Scientist: The starting design is a 64-residue minibinder: QKEERKFFSKLREMEKKASPETKKEIRKLMREYVEKSRKMSDPEEKEKLRKKYLEEVEKALKKD

Its target is a bacterial adenine methyltransferase: MSGMFGDARVHPKHKSVEWYTPAWIFAALGLTFDMDPCSPHDMESMVPAAIKYTVFDDGLKRHWAGRVWLNPPYGPDTGVWVKRMAEHRCGIALVFSRTDASWFQAAMRSADAVCFLAGRVEFIPGHENKHKKSRCGAGTALFSWGFDCVQGLRKLGDRGVFLEMPKGRA

Modelled complex:
């Protein structure tokens, strides 16, 4: 039985890497998107979006149009991105289920639906770290704004728990 | 807005049958629309811009 203080304080394989959403999520949603404003730059992402902005484009400050896919960076800026999506009101955001975070609370109050994914999502590492595997420290949730995006979350079926949110929760 | 969302939905349908080269052209046209429409506040001007770009997409598809 491993003790609390084994090698837990040092985990050299936990470094920042580019992480890509696995293709099965997009297939299950059955949707394409017009824009991904927070796309990784290391290699072509599997997001079915016509317009992709990377860190070099400063997508947070660009004009968002159409149906948006958002997988925001994890960290202090997550909330700014989620707020921008909530203001846009047309798309899907994939985030960790940080239920205590103020931005998560705000998303719950803003979104038309949420799906809490079953199990842990294994994100795909970028080229530099293709041999590494990183499991989420928390569960994953998908928020949707707009009718078609709500129907997309509903299509996830037994892949998660779908909840349609009441109107007027702003 | 609803009209802009309908516009993008139509473009997504039109793009499905395009060759890879024509898809690149359509995506370029979509990006141009987004950048130009950002500077517009008049809904009527935006609608005229959408009609212009829809015609350009249709032309790109006919050459495909």
């Amino acid at each position: 039985m491993s003790g609390m203080f084994g090698d837990a304080r040092v985990h050299p394989k936990h470094k920042s890497v580019e992480w890509y959403t696995p293709a099965w999520i997009f297939a299950a949603l059955g949707l394409t998107f017009d824009m991904d404003p927070c796309s990784p730059h290391d290699m072509e992402s599997m997001v079915p979006a016509a317009i992709k902005y990377t860190v070099f484009d400063d997508g947070l400050k660009r004009h968002w149009a159409g149906r948006v896919w958002l997988n925001p960076p994890y960290g202090p800026d997550t909330g700014v991105w989620v707020k921008r999506m909530a203001e846009h009101r047309c798309g899907i955001a994939l985030v960790f289920s940080r239920t205590d975070a103020s931005w998560f609370q705000a998303a719950m109050r803003s979104a038309d639906a949420v799906c809490f994914l079953a199990g842990r999502v294994e994100f795909i590492p970028g080229h530099e770290n293709k041999h590494k595997k990183s499991r989420c420290g928390a569960g994953t949730a998908l928020f949707s704004w707009g009718f078609d995006c709500v129907q997309g979350l509903r299509k996830l079926g037994d892949r998660g728990v779908f909840l349609e949110m009441p109107k007027g929760r702003a | 807005q609803k009209e802009e969302r309908k516009f993008f939905s139509k473009l997504r349908e039109m793009e499905k049958k395009a060759s890879p080269e024509t898809k690149k052209e359509i995506r370029k046209l979509m990006r141009e629309y987004v950048e130009k429409s950002r500077k517009m506040s008049d809904p009527e001007e935006k609608e005229k811009l959408r009609k212009k770009y829809l015609e350009e997409v249709e032309k790109a598809l006919k050459k495909d």

How does the binder sit?

Colleague: The structures and outcomes here are computational predictions from scoring modelled interfaces, not measurements. The binder lays two helices against a surface made mostly of loops. On helix 1, R5 reaches the target's H88 and C90, F8 lies against its D34, A65 and G66, and R12 forms a salt bridge with D34. On helix 2, R27 and M30 meet the target's A50, V34 and R38 touch its H63, and E35 pairs with its R62.

Scientist: What does R27W do? The binder's arginine rests against the target's A50.

Colleague: The mutant ranks lower than the starting design, and the model finds no reliable placement for it. A rigid, bulky indole may fit poorly where a flexible chain lay, or the lost charge may matter.

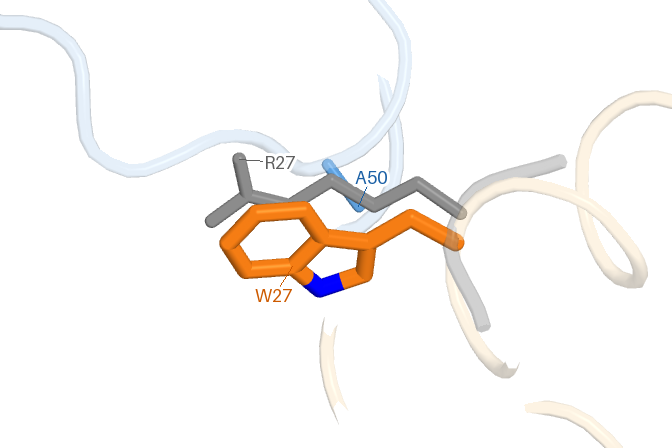
R27W beside the target's A50, with the old side chain gray, the new one orange and target residues blue. Throughout, dashed lines are the polar contacts of just the one model drawn; some don't hold up in repeat predictions, and the text doesn't count them.

Scientist: How about R5K with R12K? R5 hydrogen-bonds to the backbone of the target's H88 and touches C90. R12 contacts the target's T32, D34 and R67.

Colleague: That pair underperforms in silico, and its pose is uncertain. Lysine keeps the charge but lacks arginine's broad, hydrogen-bonding guanidinium group, so charge alone may not be enough. Either mutation could be responsible.

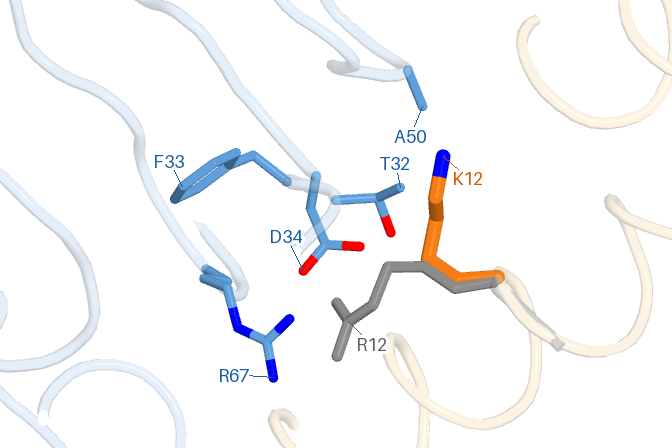
R12K, overlaid on the earlier pose, near the target's T32, F33, D34, A50 and R67.

Scientist: And F8M, replacing the ring that lies against the target's D34, A65 and G66?

Colleague: It ranks about level, so we keep the starting design. Methionine touches the same target residues, which suggests this patch needs nonpolar cover but not necessarily an aromatic ring.

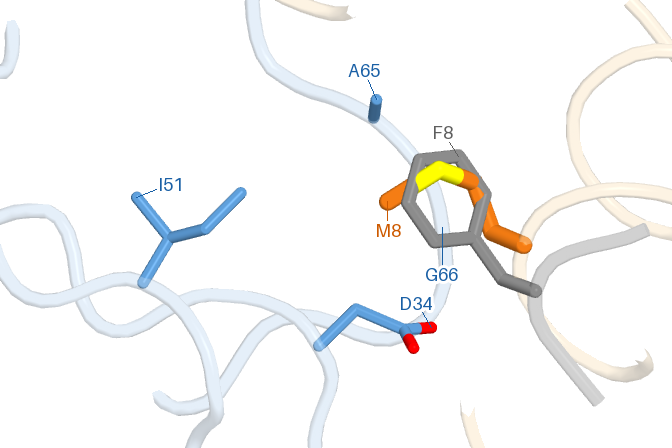
F8M among the target's D34, I51, A65 and G66.

Scientist: Suppose F8H comes with R27N, changing both that ring and the arginine on the target's A50.

Colleague: The result is a poorer predicted binder, with no dependable pose. Histidine makes position 8 more polar, while asparagine shortens position 27 and removes its charge. Either might weaken the packing.

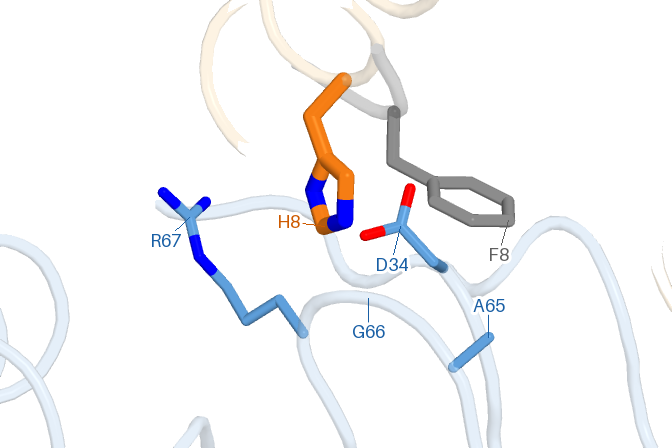
F8H, superimposed on the earlier pose, with the target's D34, A65, G66 and R67.

Scientist: What about R5N plus R38Q? R5 reaches the target's H88 and C90, and R38 leans on its H63.

Colleague: This mutant ranks higher and becomes the working design. N5 hydrogen-bonds to the backbone of the target's G66, Q38 stays against H63, and the binder's E4 now packs there too. Neutral amides may suit a loop flanked by the target's R62 and R67 better than positive side chains do, though I can't divide the credit between them.

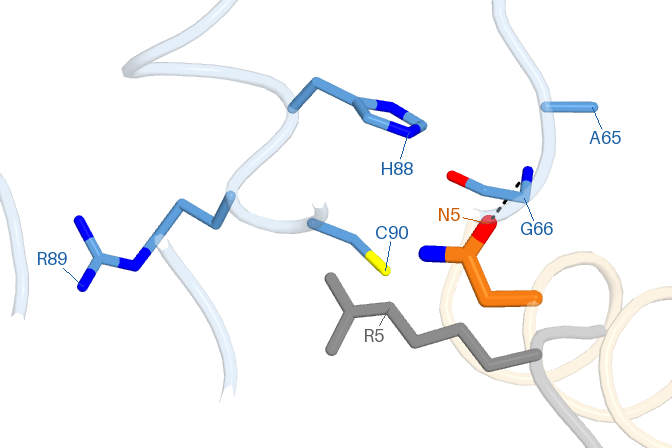
R5N with the target's A65, G66, H88, R89 and C90.

Scientist: From there, what happens with E4Y and F8M? E4 hydrogen-bonds to the target's H63 and packs against H63 and A65, while F8 still covers D34, A65 and G66.

Colleague: It ranks far lower, and the model cannot place it with confidence. F8M made little difference in the starting design, so suspicion falls on swapping E4's carboxylate for a large ring, although that mutation isn't tested alone.

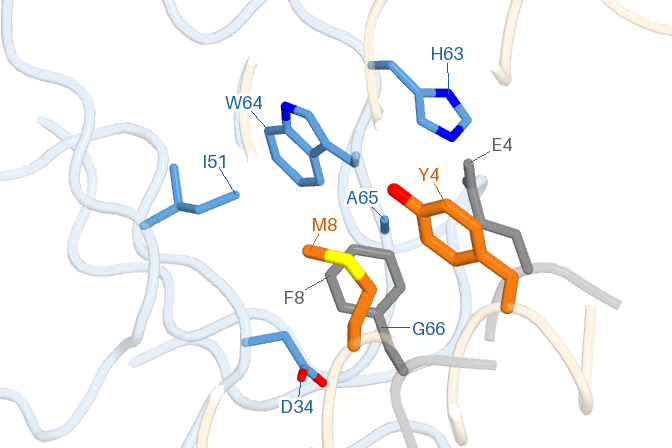
E4Y and F8M near the target's D34, I51, H63, W64, A65 and G66.

Scientist: Take E4Q with V34A. E4 has that bond to the target's H63, and V34 now sits against its M35 and I51.

Colleague: The working design outperforms this mutant in silico. Q4 keeps the target's A65 but loses H63, and the binder's A34 keeps I51 but loses M35. F8 picks up I51, which apparently doesn't make up for the missing hydrogen bond, the smaller nonpolar side chain, or both.

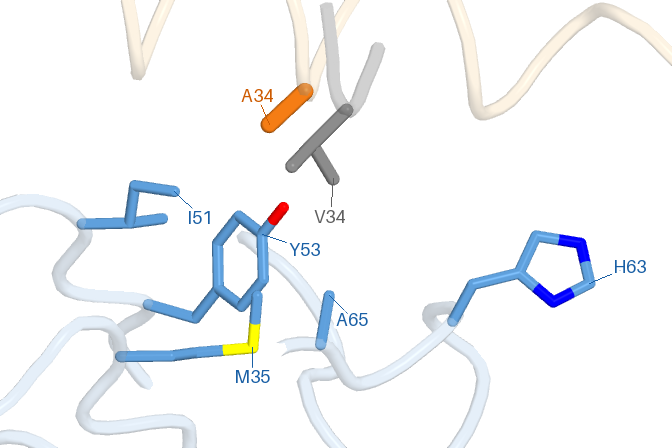
V34A amid the target's M35, I51, Y53, H63 and A65.

Scientist: What of R12I alone? The arginine forms a salt bridge with the target's D34, but also lies close to the like charge of its R67.

Colleague: That is a much poorer predicted binder, with no trustworthy pose. Isoleucine is short and cannot pair with a carboxylate. I infer that arginine's reach and its bond to D34 outweigh any repulsion from R67.

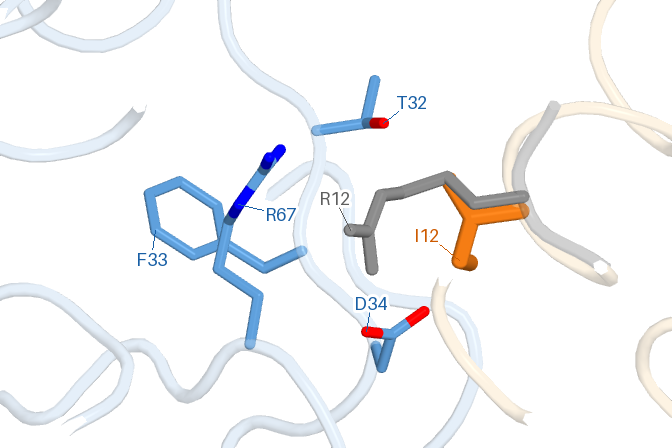
R12I, laid over the earlier pose, by the target's T32, F33, D34 and R67.

Scientist: And R12K with Q38F? Those replace the partner of the target's D34 and the glutamine against its H63.

Colleague: Together they underperform badly in silico, and the placement is unresolved. Both mutants carrying K12 fall behind, consistent with a need for arginine, but each has a second mutation. Here phenylalanine might also crowd the target's H63.

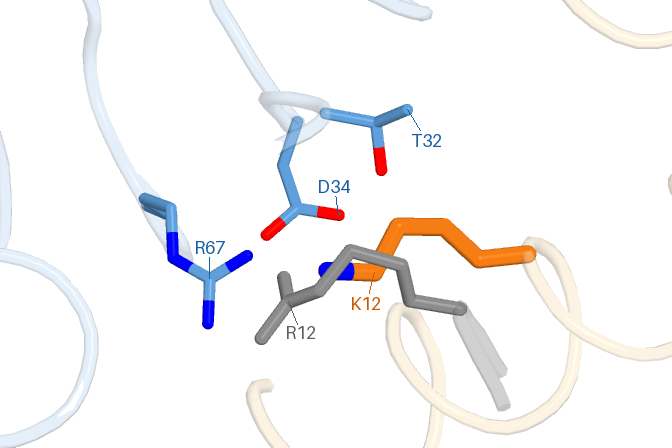
R12K near the target's T32, D34 and R67.

Scientist: How does E4R fare with F8Y? E4 meets the target's H63 and A65, and F8 lies just along the same loop, at A65 and G66, as well as on D34.

Colleague: The mutant ranks far below the working design and has no convincing pose. Arginine reverses the charge at position 4 and is unlikely to reproduce glutamate's hydrogen bond. Tyrosine adds a hydroxyl to a packed ring, which could also contribute.

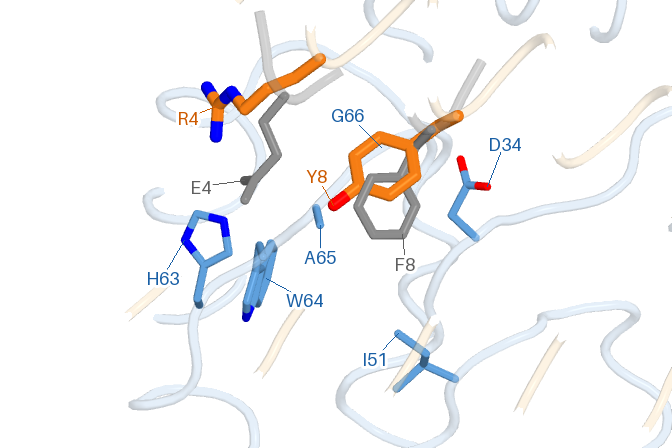
F8Y and E4R with the target's D34, I51, H63, W64, A65 and G66.

Scientist: Then what does F8Y do by itself, on that D34, A65 and G66 patch of the target?

Colleague: It ranks lower, though less severely than the pair, which suggests E4R adds a cost of its own. Y8 touches the same residues, but the binder shifts. Its V34 gains the target's A65, while its E4 loses both H63 and A65. Making room for the hydroxyl may pull neighboring contacts apart.

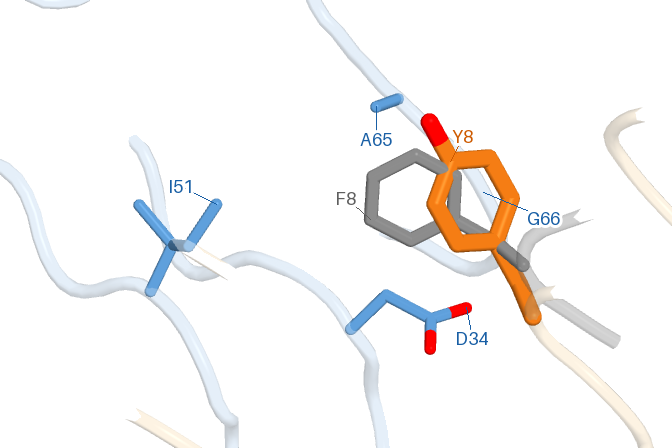
F8Y against the target's D34, I51, A65 and G66.

Scientist: Consider R27M with S37T. R27 lies on the target's A50, and S37 only grazes its H63.

Colleague: This one is a poorer predicted binder. M27 still rests on A50 and T37 still just brushes H63, so the contacts don't explain it. Losing the positive charge could matter, as could putting a beta-branched threonine in a helix.

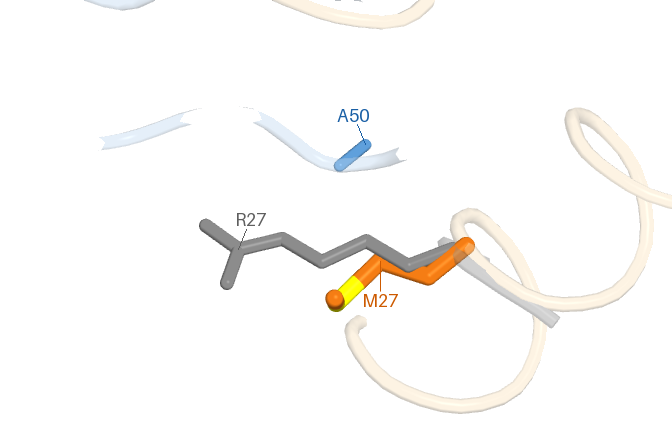
R27M next to the target's A50.

Scientist: What about E4T and Q38E? Both original side chains touch the target's H63, E4 with a hydrogen bond.

Colleague: They underperform in silico. T4 keeps the target's A65 but loses H63, while E38 gains a hydrogen bond to the H63 backbone. The binder's Q1 also bonds to the backbone of the target's W64, F8 reaches I51, and V34 reaches H63. New contacts evidently don't guarantee a higher rank. Threonine may be too short to replace E4, or the charge at position 38 may be unwelcome.

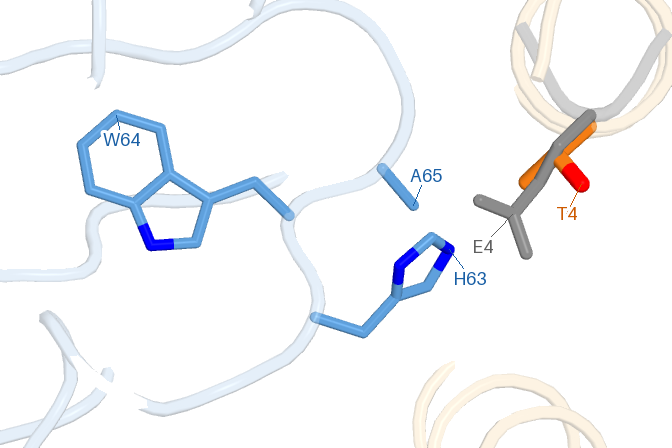
E4T beside the target's H63, W64 and A65.

Scientist: And F8M with R31L? F8 covers its usual patch, while R31 hydrogen-bonds to the backbone of the target's A50 and packs against I51.

Colleague: This mutant outperforms the working design in silico and takes its place, carrying both mutations forward. M8 keeps the ring's contacts. L31 gives up the hydrogen bond but lies against the target's I51 and Y53, a natural setting for leucine. Since F8M alone was about neutral, R31L is the likelier source of the gain, though that comparison used the starting design.

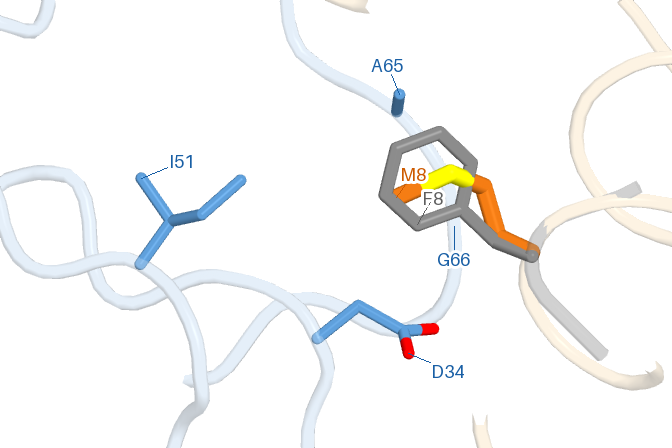
F8M alongside the target's D34, I51, A65 and G66.

Scientist: What does E15L do? The binder's E15 has no consistent contact with the target.

Colleague: It ranks far higher, so L15 joins the working design. The leucine only brushes the target's A50, too little to explain so large a change. Perhaps it removes an unfavorable charge at the interface edge, or steadies the binder's own helices.

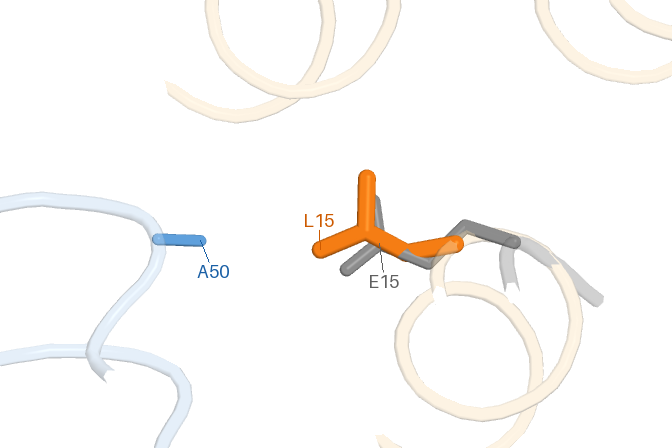
E15L near the target's A50.

Scientist: How about R27E with Q38M? R27 remains on the target's A50, and Q38 now both packs against H63 and hydrogen-bonds to its backbone.

Colleague: That makes a far poorer predicted binder. E27 still touches A50 and M38 still touches H63, but the hydrogen bond is gone. The binder's R12 picks up the target's T32. The lost bond, the charge reversal at position 27, or both could account for the drop.

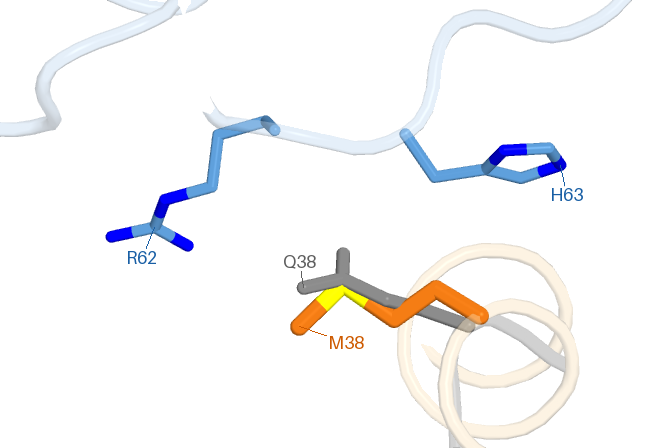
Q38M by the target's R62 and H63.

Scientist: And K2R with R27K? K2 makes no lasting target contact, and R27 has its A50 contact.

Colleague: The ranking is essentially unchanged, and the working design stays. R2 has no regular partner either, and K27 keeps the target's A50. Of the replacements at position 27, only lysine preserves the positive charge, and only this mutant holds its rank. That suggests the charge matters, although an alanine contact can't explain why.

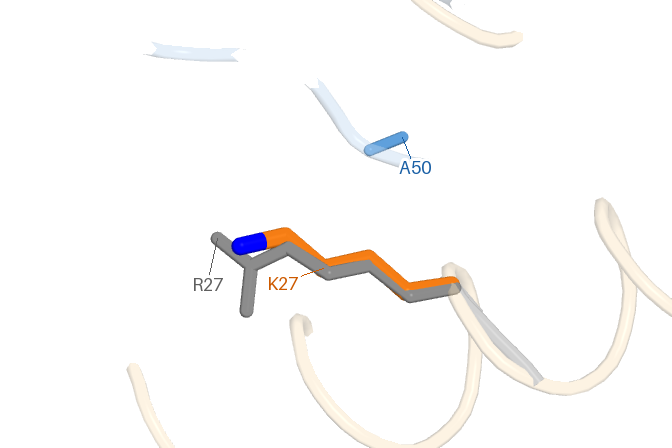
R27K against the target's A50.

Scientist: Which design is best overall?

Colleague: The one with R5N, F8M, E15L, R31L and R38Q. It is a far better predicted binder than the start, and its modelled interface is confident.

Its sequence is: QKEENKFMSKLREMLKKASPETKKEIRKLMLEYVEKSQKMSDPEEKEKLRKKYLEEVEKALKKD

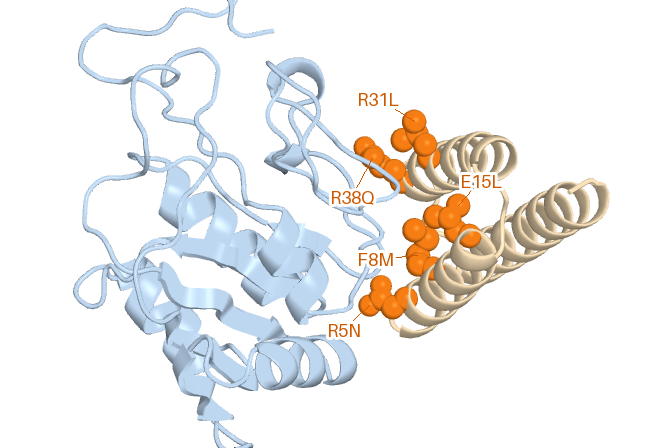
The final complex, with the target pale blue, the binder pale orange and side chains that differ from the start as orange spheres.

Scientist: So what does this target want from a binder?

Colleague: The predictions favor arginine at binder position 12, paired with the target's D34, and polar side chains along the target's H63 to G66 loop. There E4 hydrogen-bonds to H63, N5 to the G66 backbone and Q38 to the H63 backbone. The binder's E35 salt bridge to the target's R62, Q1 bonds to H88 and M30 contact with A50 are also present, but untested.

They favor nonpolar packing too: methionine or phenylalanine at position 8 over the target's A65 and G66, leucine at 31 against I51 and Y53, and valine at 34 against M35 and I51. Near the target's A50, they prefer leucine at 15 and a long, positive side chain at 27.

They argue against isoleucine at 12, tyrosine at 8 and tryptophan at 27, each tested alone. Less certainly, because the evidence comes from paired mutations, they discourage lysine at 12, a negative charge at 27, shrinking V34, and replacing E4 or Q38.